The starting design was a nanobody of 114 residues, set against a plasmid stabilization protein from Opitutae, or possibly one domain of it.

Target sequence: MPVELRLSKRFLKSLQKLSDEEHARVEDALIRLQKIWGAPHQHTGLSIRRLHSGYFECRAGLDLRIVYRISLDGLEIVLAGNHDDVRRLLRNE

Starting nanobody: QVQLVESGGGLVQAGGSLRLSCAASGSISSSSRAGWYRQAPGKQRELVAAISILGRIKYADSVKGRFTLSRDNAKNTVYLQMNSLKPEDTAVYYCNVLSAYDYWGQGTQVTVSS

Backbone model:
Amino acid sequence: MPVELRLSKRFLKSLQKLSDEEHARVEDALIRLQKIWGAPHQHTGLSIRRLHSGYFECRAGLDLRIVYRISLDGLEIVLAGNHDDVRRLLRNE
Amino acid sequence: QVQLVESGGGLVQAGGSLRLSCAASGSISSSSRAGWYRQAPGKQRELVAAISILGRIKYADSVKGRFTLSRDNAKNTVYLQMNSLKPEDTAVYYCNVLSAYDYWGQGTQVTVSS
């Protein structure tokens, strides 16, 4: 089964403040993320880290990260943002 | 396993229209980038139009305003409406779907005569 990405309302809102280049980087990272979960033997360097509260993060650029968690049918994408955005998310959990 | 089957290519006079279809034979994630590339003889394959997983559509500058990309996820099909065709649009057109796997069609020839 191909991995499905569920784009949360929070994630969609976080995209509104990103540049067109940052949007493109987020999309490229999401494609790479699907490759890891759908085809593990094609592993790429996404710098994936487990965060507390069941979240994971991967890199989409120098100061651009995607926070996600595992859902029943695939991955729930929670946030795209910088280091401070991720810290703020985790503080409220 | 997914196979992509292109259709709708052919010979057309300049100024005419063609609609390319790309149907997937299996299940494709709705979270996939999909689009069309083309390759003319002696040239490198180039992007024509693509729709991202975030729903953004990108067109090559040479086709903007003439070509329209659309996607029907229920039918697992991607379409390219090509209007106001020019001889410079002559190429083999390839469907591409990218997610966990990178799928390519075999190509369909589009020939635009003067």

Residues are numbered sequentially along each chain, without an antibody numbering scheme. All structures and binding effects here were computed, and experiments might show something different.

The nanobody's CDR1 lay along a target strand, where Ser29, Ser30 and Ser31 hydrogen-bonded to target Val3, Glu4 and Leu5. Its Arg33 formed a salt bridge with target Asp28. From CDR2, Ile53 and Leu54 rested on target helices, and Arg56 reached target Asp20 and His23. In CDR3, Leu98 touched target Ile31. This design was the first incumbent, the best so far, on which mutations were made and judged.

## Round 1: Ser29Gln

Ser29Gln left computed binding about level. The longer side chain lay against target Pro2, Val3 and Glu4, keeping the hydrogen bond to the Val3 backbone but losing the one to Glu4. Binder Ser30 gained a backbone hydrogen bond to Glu4, which may have compensated.

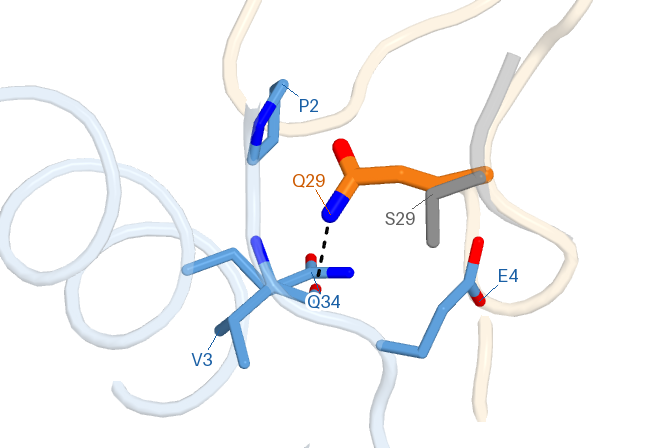
Ser29Gln, with the old side chain in gray, the new one in orange, and target Pro2, Val3, Glu4 and Gln34 in blue. The close-ups each come from a single predicted structure, whose polar contacts are dashed; a bond that most other predictions lack is treated as absent in the text.

## Round 2: Ile53Arg

Ile53Arg was expected to hurt binding greatly. The isoleucine had packed against target Leu30, and with arginine the nanobody could not be placed reliably. A long, charged side chain probably suited this hydrophobic spot poorly.

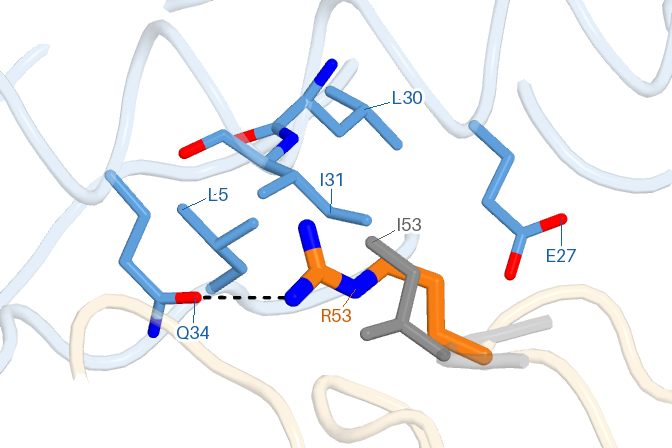
Ile53Arg near target Leu5, Glu27, Leu30, Ile31 and Gln34.

## Round 3: Arg33Gln

With Arg33Gln, computed binding went down. Arginine had paired with target Asp28 while leaning on Ile31. The variant's position was uncertain, but a shorter, neutral glutamine cannot form that salt bridge, a likely reason for the loss.

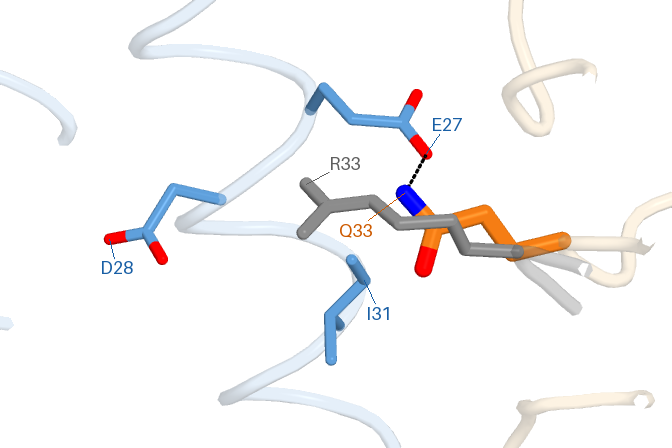
Arg33Gln beside target Glu27, Asp28 and Ile31.

## Round 4: Arg33Phe/Ile53Ser

Arg33Phe/Ile53Ser sent computed binding sharply down, and no dependable complex emerged. Phenylalanine removed the charge facing target Asp28, while serine removed most of the hydrocarbon that had met target Leu30. Either could have contributed.

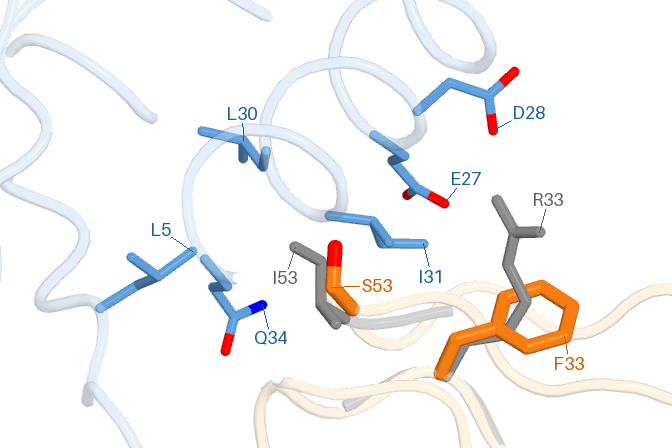
Arg33Phe/Ile53Ser laid onto the earlier design's pose, with target Glu27, Asp28, Leu30 and Ile31.

## Round 5: Ser29Asn/Ser52Pro

Ser29Asn/Ser52Pro made little difference to predicted binding. Asn29 kept the bond to the target's Val3 backbone and traded Pro2 and Glu4 for a hydrogen bond to Gln34. Pro52 only grazed target Glu27, where serine had packed.

Elsewhere in CDR2, Ile53 moved from target Leu30 to Ile31, Leu54 gained contacts with target Val26 and Glu27, and Arg56 lost its salt bridge. These gains and losses apparently balanced.

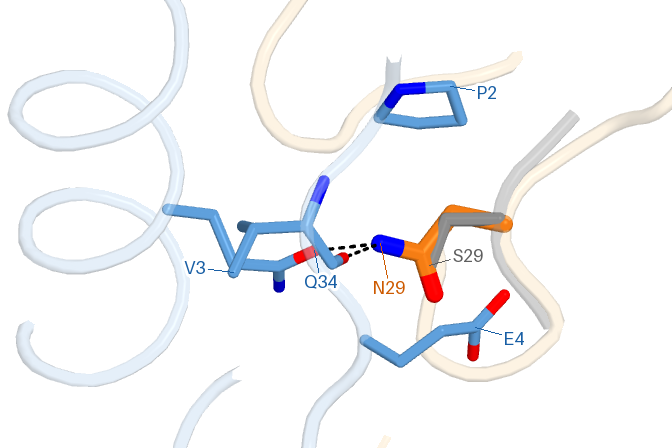
Ser29Asn near target Pro2, Val3, Glu4 and Gln34.

## Round 6: Ser99Gly

Ser99Gly was expected to help, and the variant became the incumbent. This CDR3 serine had only brushed target Ile31, Gln34 and Lys35. Glycine made a backbone hydrogen bond to Lys35, although binder Ser29 lost its packing against target Pro2.

Having no side chain, glycine can adopt backbone angles that other residues find costly. That freedom, or simply its small size, may have let the loop approach the helix.

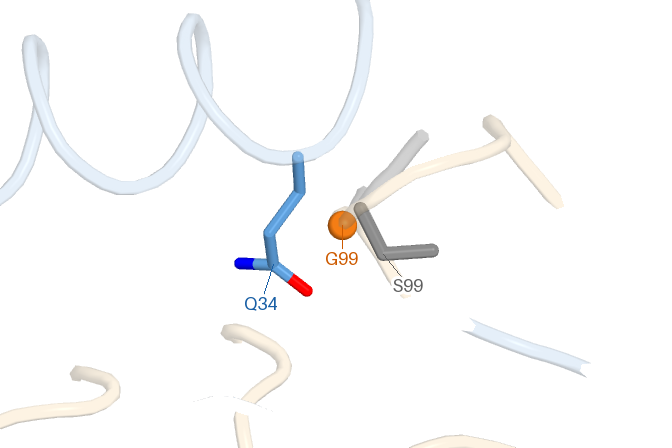
Ser99Gly beside target Gln34.

## Round 7: Ser29Asn

Tried alone, Ser29Asn barely moved computed binding. Asparagine held the target's Val3 backbone but gave up serine's hydrogen bond to Glu4, while binder Leu54 picked up target Val26. Again, the bond from position 29 to Glu4 looked dispensable.

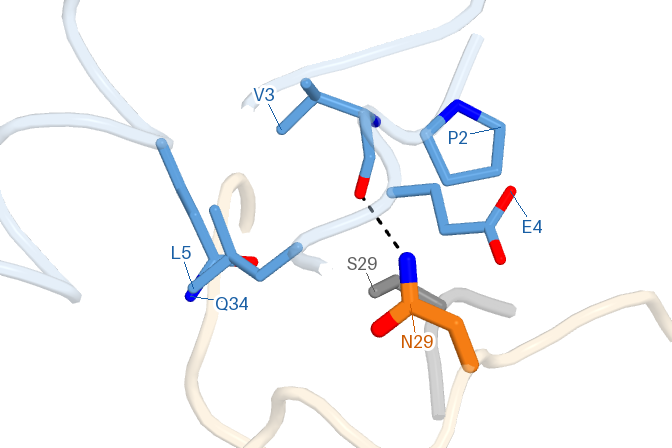
Ser29Asn with target Pro2, Val3, Glu4, Leu5 and Gln34.

## Round 8: Ser31Leu

Computed binding fell with Ser31Leu. Leucine packed against target Leu5 and Leu7 and kept the backbone bond to Gln34, but it had no hydroxyl to bond with the Leu5 backbone. Binder Gly99 also lost its bond to target Lys35. The extra hydrophobic contact apparently did not repay those polar losses.

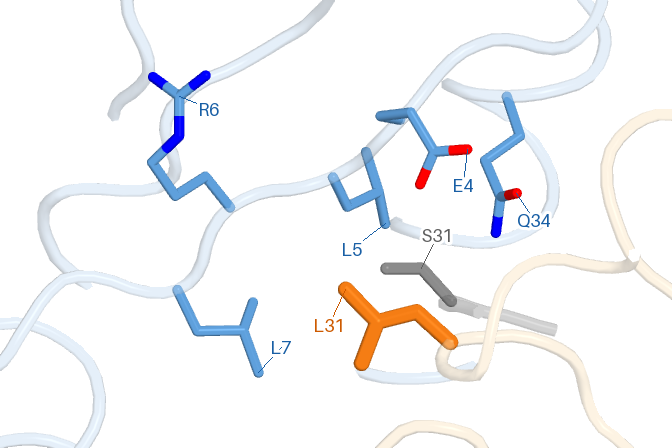
Ser31Leu among target Glu4, Leu5, Arg6, Leu7 and Gln34.

## Round 9: Gly99Asp

Gly99Asp was predicted to hurt severely, leaving no trustworthy placement. Glycine had reached target Lys35 through its backbone. Although aspartate can pair with lysine, the result suggested that room or flexibility mattered more here than complementary charge.

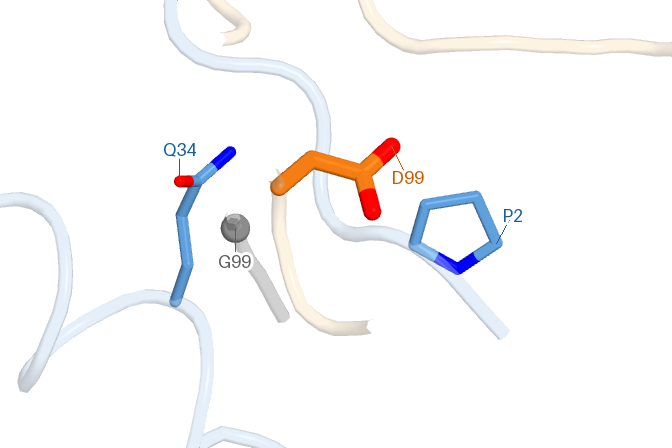
Gly99Asp near target Pro2 and Gln34.

## Round 10: Ser31Val/Arg33Tyr

Ser31Val/Arg33Tyr brought a large drop in computed binding, and the complex became uncertain. In the incumbent, Ser31 bonded to the target's Leu5 backbone, and Arg33 bridged both target Glu27 and Asp28. Valine lacked the hydroxyl and tyrosine the charge. Both losses echoed earlier rounds, but their shares could not be separated.

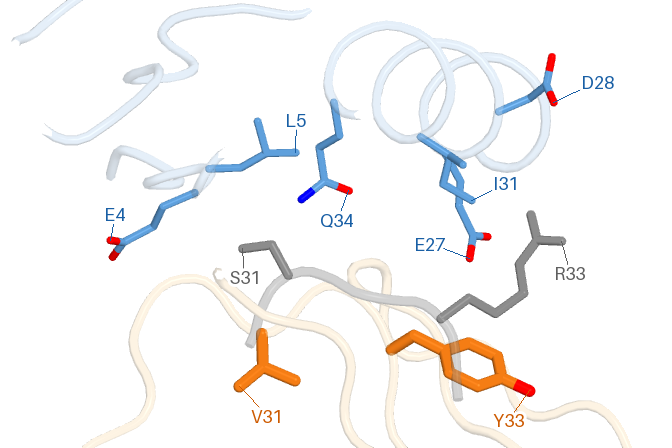
Ser31Val/Arg33Tyr with target Glu4, Leu5, Glu27, Asp28, Ile31 and Gln34.

## Round 11: Ser29Tyr

Ser29Tyr was expected neither to help nor to hurt. Tyrosine found no lasting contact to replace serine's bonds to target Val3 and Glu4, and binder Ser31 lost its bond to the Leu5 backbone. New packing, of binder Ile28 on target Pro2 and binder Ile53 on target Leu5, may have made up the difference.

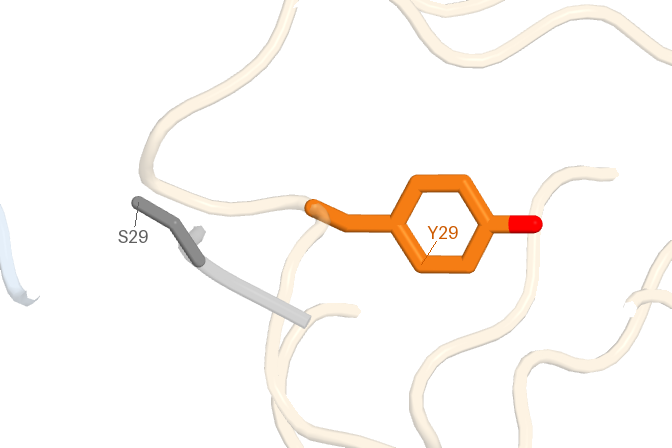
Ser29Tyr, with the old binder laid onto the new pose and no target residue close enough to draw.

## Round 12: Ser30Arg/Arg56Lys

After Ser30Arg/Arg56Lys, computed binding stayed much the same. Arg30, like the incumbent's serine, scarcely reached target Glu4, so the opposite charges did not pair. Lys56 preserved the salt bridge to target Asp20 and the packing on His23, though not the hydrogen bond to that histidine.

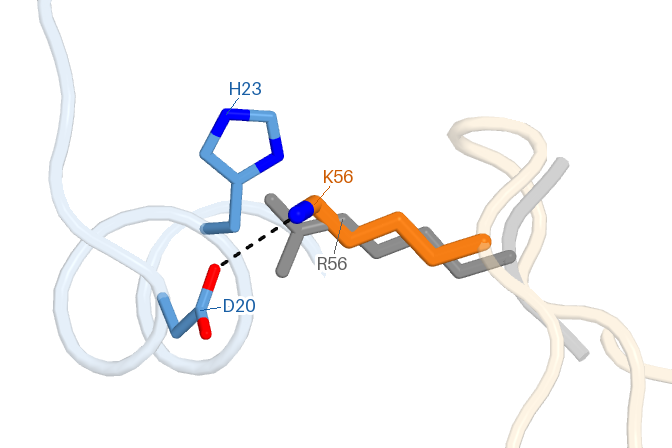
Arg56Lys beside target Asp20 and His23.

## Round 13: Leu54Phe

Leu54Phe raised computed binding and was carried forward with Gly99 in the new incumbent. Leucine had touched target Phe11, Leu15 and Glu27. Phenylalanine kept these and also reached Leu7, Val26 and Leu30. The broad ring probably filled this largely hydrophobic pocket more completely, shielding more of its surface from water.

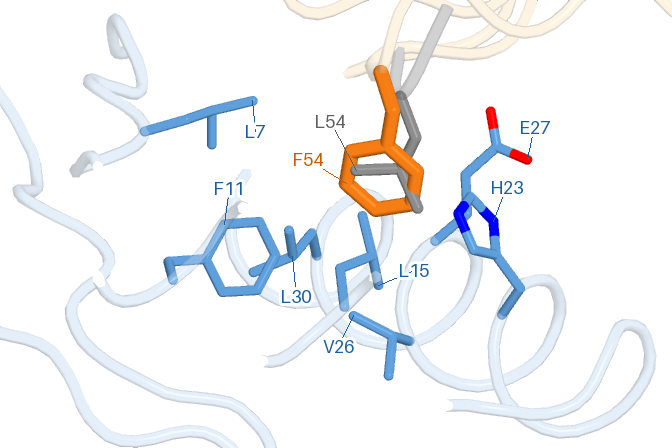
Leu54Phe among target Leu7, Phe11, Leu15, His23, Val26, Glu27 and Leu30.

## Round 14: Ser31Asp

Ser31Asp was expected to hurt. Aspartate kept serine's contacts with target Leu5 and Gln34, so its own contacts did not explain the decline. Binder Ser29 lost its bond to target Glu4, but that loss had been tolerated before. Repulsion from Glu4, or the cost of partly burying a charge, was a possible cause.

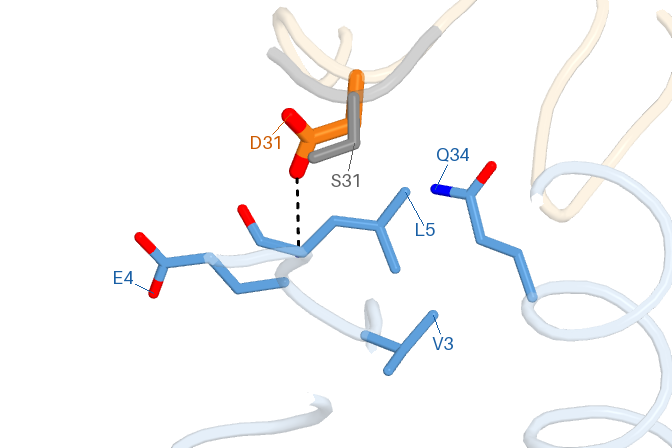
Ser31Asp near target Val3, Glu4, Leu5 and Gln34.

## Round 15: Arg56Glu/Leu98Ala

Computed binding went up with Arg56Glu/Leu98Ala, and both mutations joined the incumbent. Glu56 exchanged arginine's salt bridge to target Asp20 and packing on His23 for a hydrogen bond to His23. Ala98 largely withdrew from target Ile31, while binder Ser31 gained a hydrogen bond to target Glu4.

Losing a salt bridge and a hydrophobic contact would not ordinarily suggest an improvement. The smaller side chains may have let the nanobody settle better, but neither mutation was tested alone.

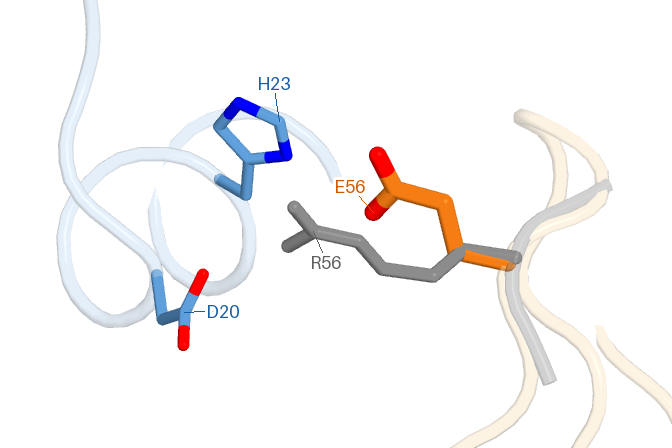
Arg56Glu beside target Asp20 and His23.

## Round 16: Ser30Asp/Phe54Asn

Under Ser30Asp/Phe54Asn, computed binding dropped steeply and the nanobody had no reliable position. Asparagine put a small polar group where the ring had covered target Phe11, Leu15, Val26 and Leu30. Aspartate added negative charge where serine had grazed target Glu4. Emptying the pocket seemed the likelier cause, though the pair could not establish it.

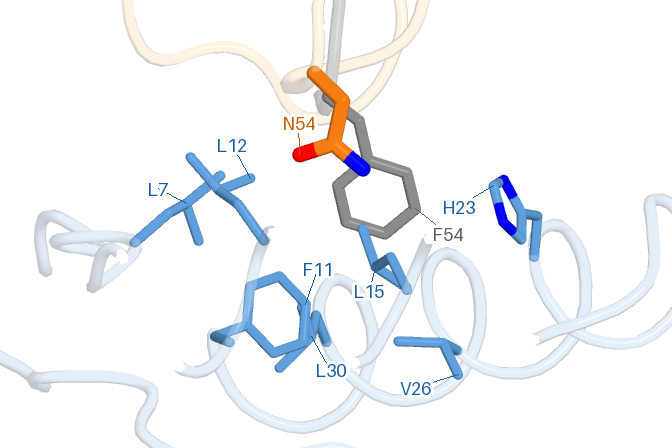
Phe54Asn laid onto the earlier design's pose, with target Leu7, Phe11, Leu15, Val26 and Leu30.

## Round 17: Ser31Ala/Glu56Arg

Ser31Ala/Glu56Arg lowered computed binding. Alanine still touched target Leu5 and bonded to Gln34 through its backbone, but the hydroxyl's bonds to Glu4 and the Leu5 backbone disappeared. The restored Arg56 lay against target His23 without a hydrogen bond or its former salt bridge.

Binder Ser29 also lost target Glu4, while Phe54 regained contact with target Leu7. Either mutation could have caused the decline.

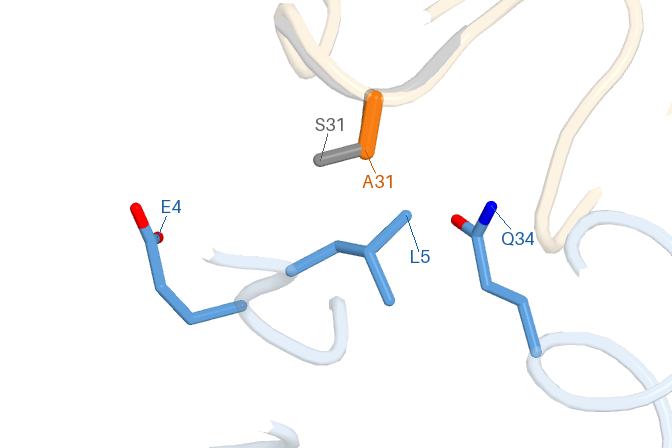
Ser31Ala with target Glu4, Leu5 and Gln34.

## Round 18: Ser29Thr

Ser29Thr left predicted binding essentially unchanged. Threonine made no persistent contact, and both position 29 and binder Ser31 lost their hydrogen bonds to target Glu4. Those bonds apparently contributed little, perhaps because water could take their place.

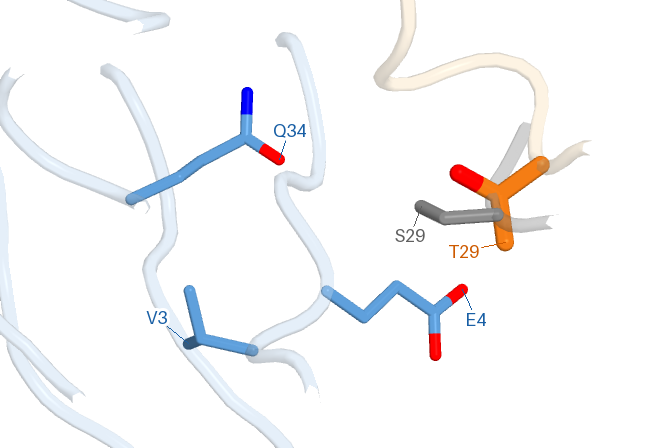
Ser29Thr near target Val3, Glu4 and Gln34.

## What this target wants from a binder

The best design was the incumbent from round 15, carrying Leu54Phe/Arg56Glu/Leu98Ala/Ser99Gly. Its predicted binding was far better than that of the start, and its modelled interface was moderately confident.

Final nanobody: QVQLVESGGGLVQAGGSLRLSCAASGSISSSSRAGWYRQAPGKQRELVAAISIFGEIKYADSVKGRFTLSRDNAKNTVYLQMNSLKPEDTAVYYCNVAGAYDYWGQGTQVTVSS

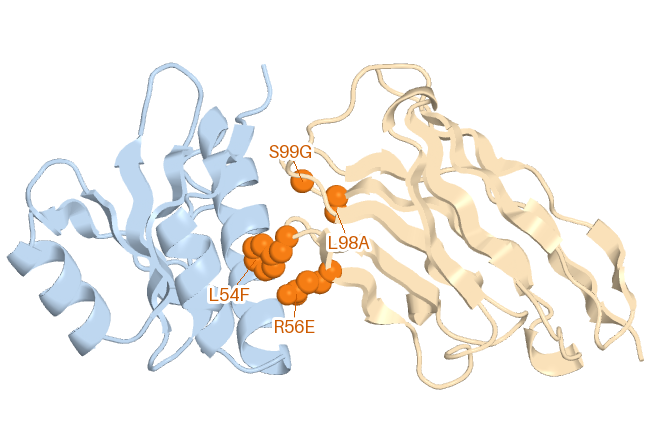
The final complex, with the target in pale blue, the binder in pale orange, and side chains that differ from the start as orange spheres.

The predictions favored a hydrophobic center in CDR2, with Phe54 in the pocket of target Phe11, Leu15, Val26 and Leu30, and Ile53 against Leu30. In CDR1 they favored a positive Arg33 facing target Glu27 and Asp28, and a small, neutral hydrogen-bond donor, Ser31, at the Leu5 backbone.

In CDR3 they favored Gly99, whose backbone bonded to target Lys35. Beside it, binder Ala100 and Tyr101 packed on target Pro2, and binder Asp102 paired with Lys35, though these positions were never varied. Glu56 and Ala98 were supported only as a pair, and position 29 accepted every replacement tried without gain.

The predictions argued against polar or charged side chains at binder positions 53 and 54, though some of that evidence came from double mutations. They also disfavored removing the charge at 33, adding bulk or negative charge at 31, and putting aspartate in place of the glycine at 99.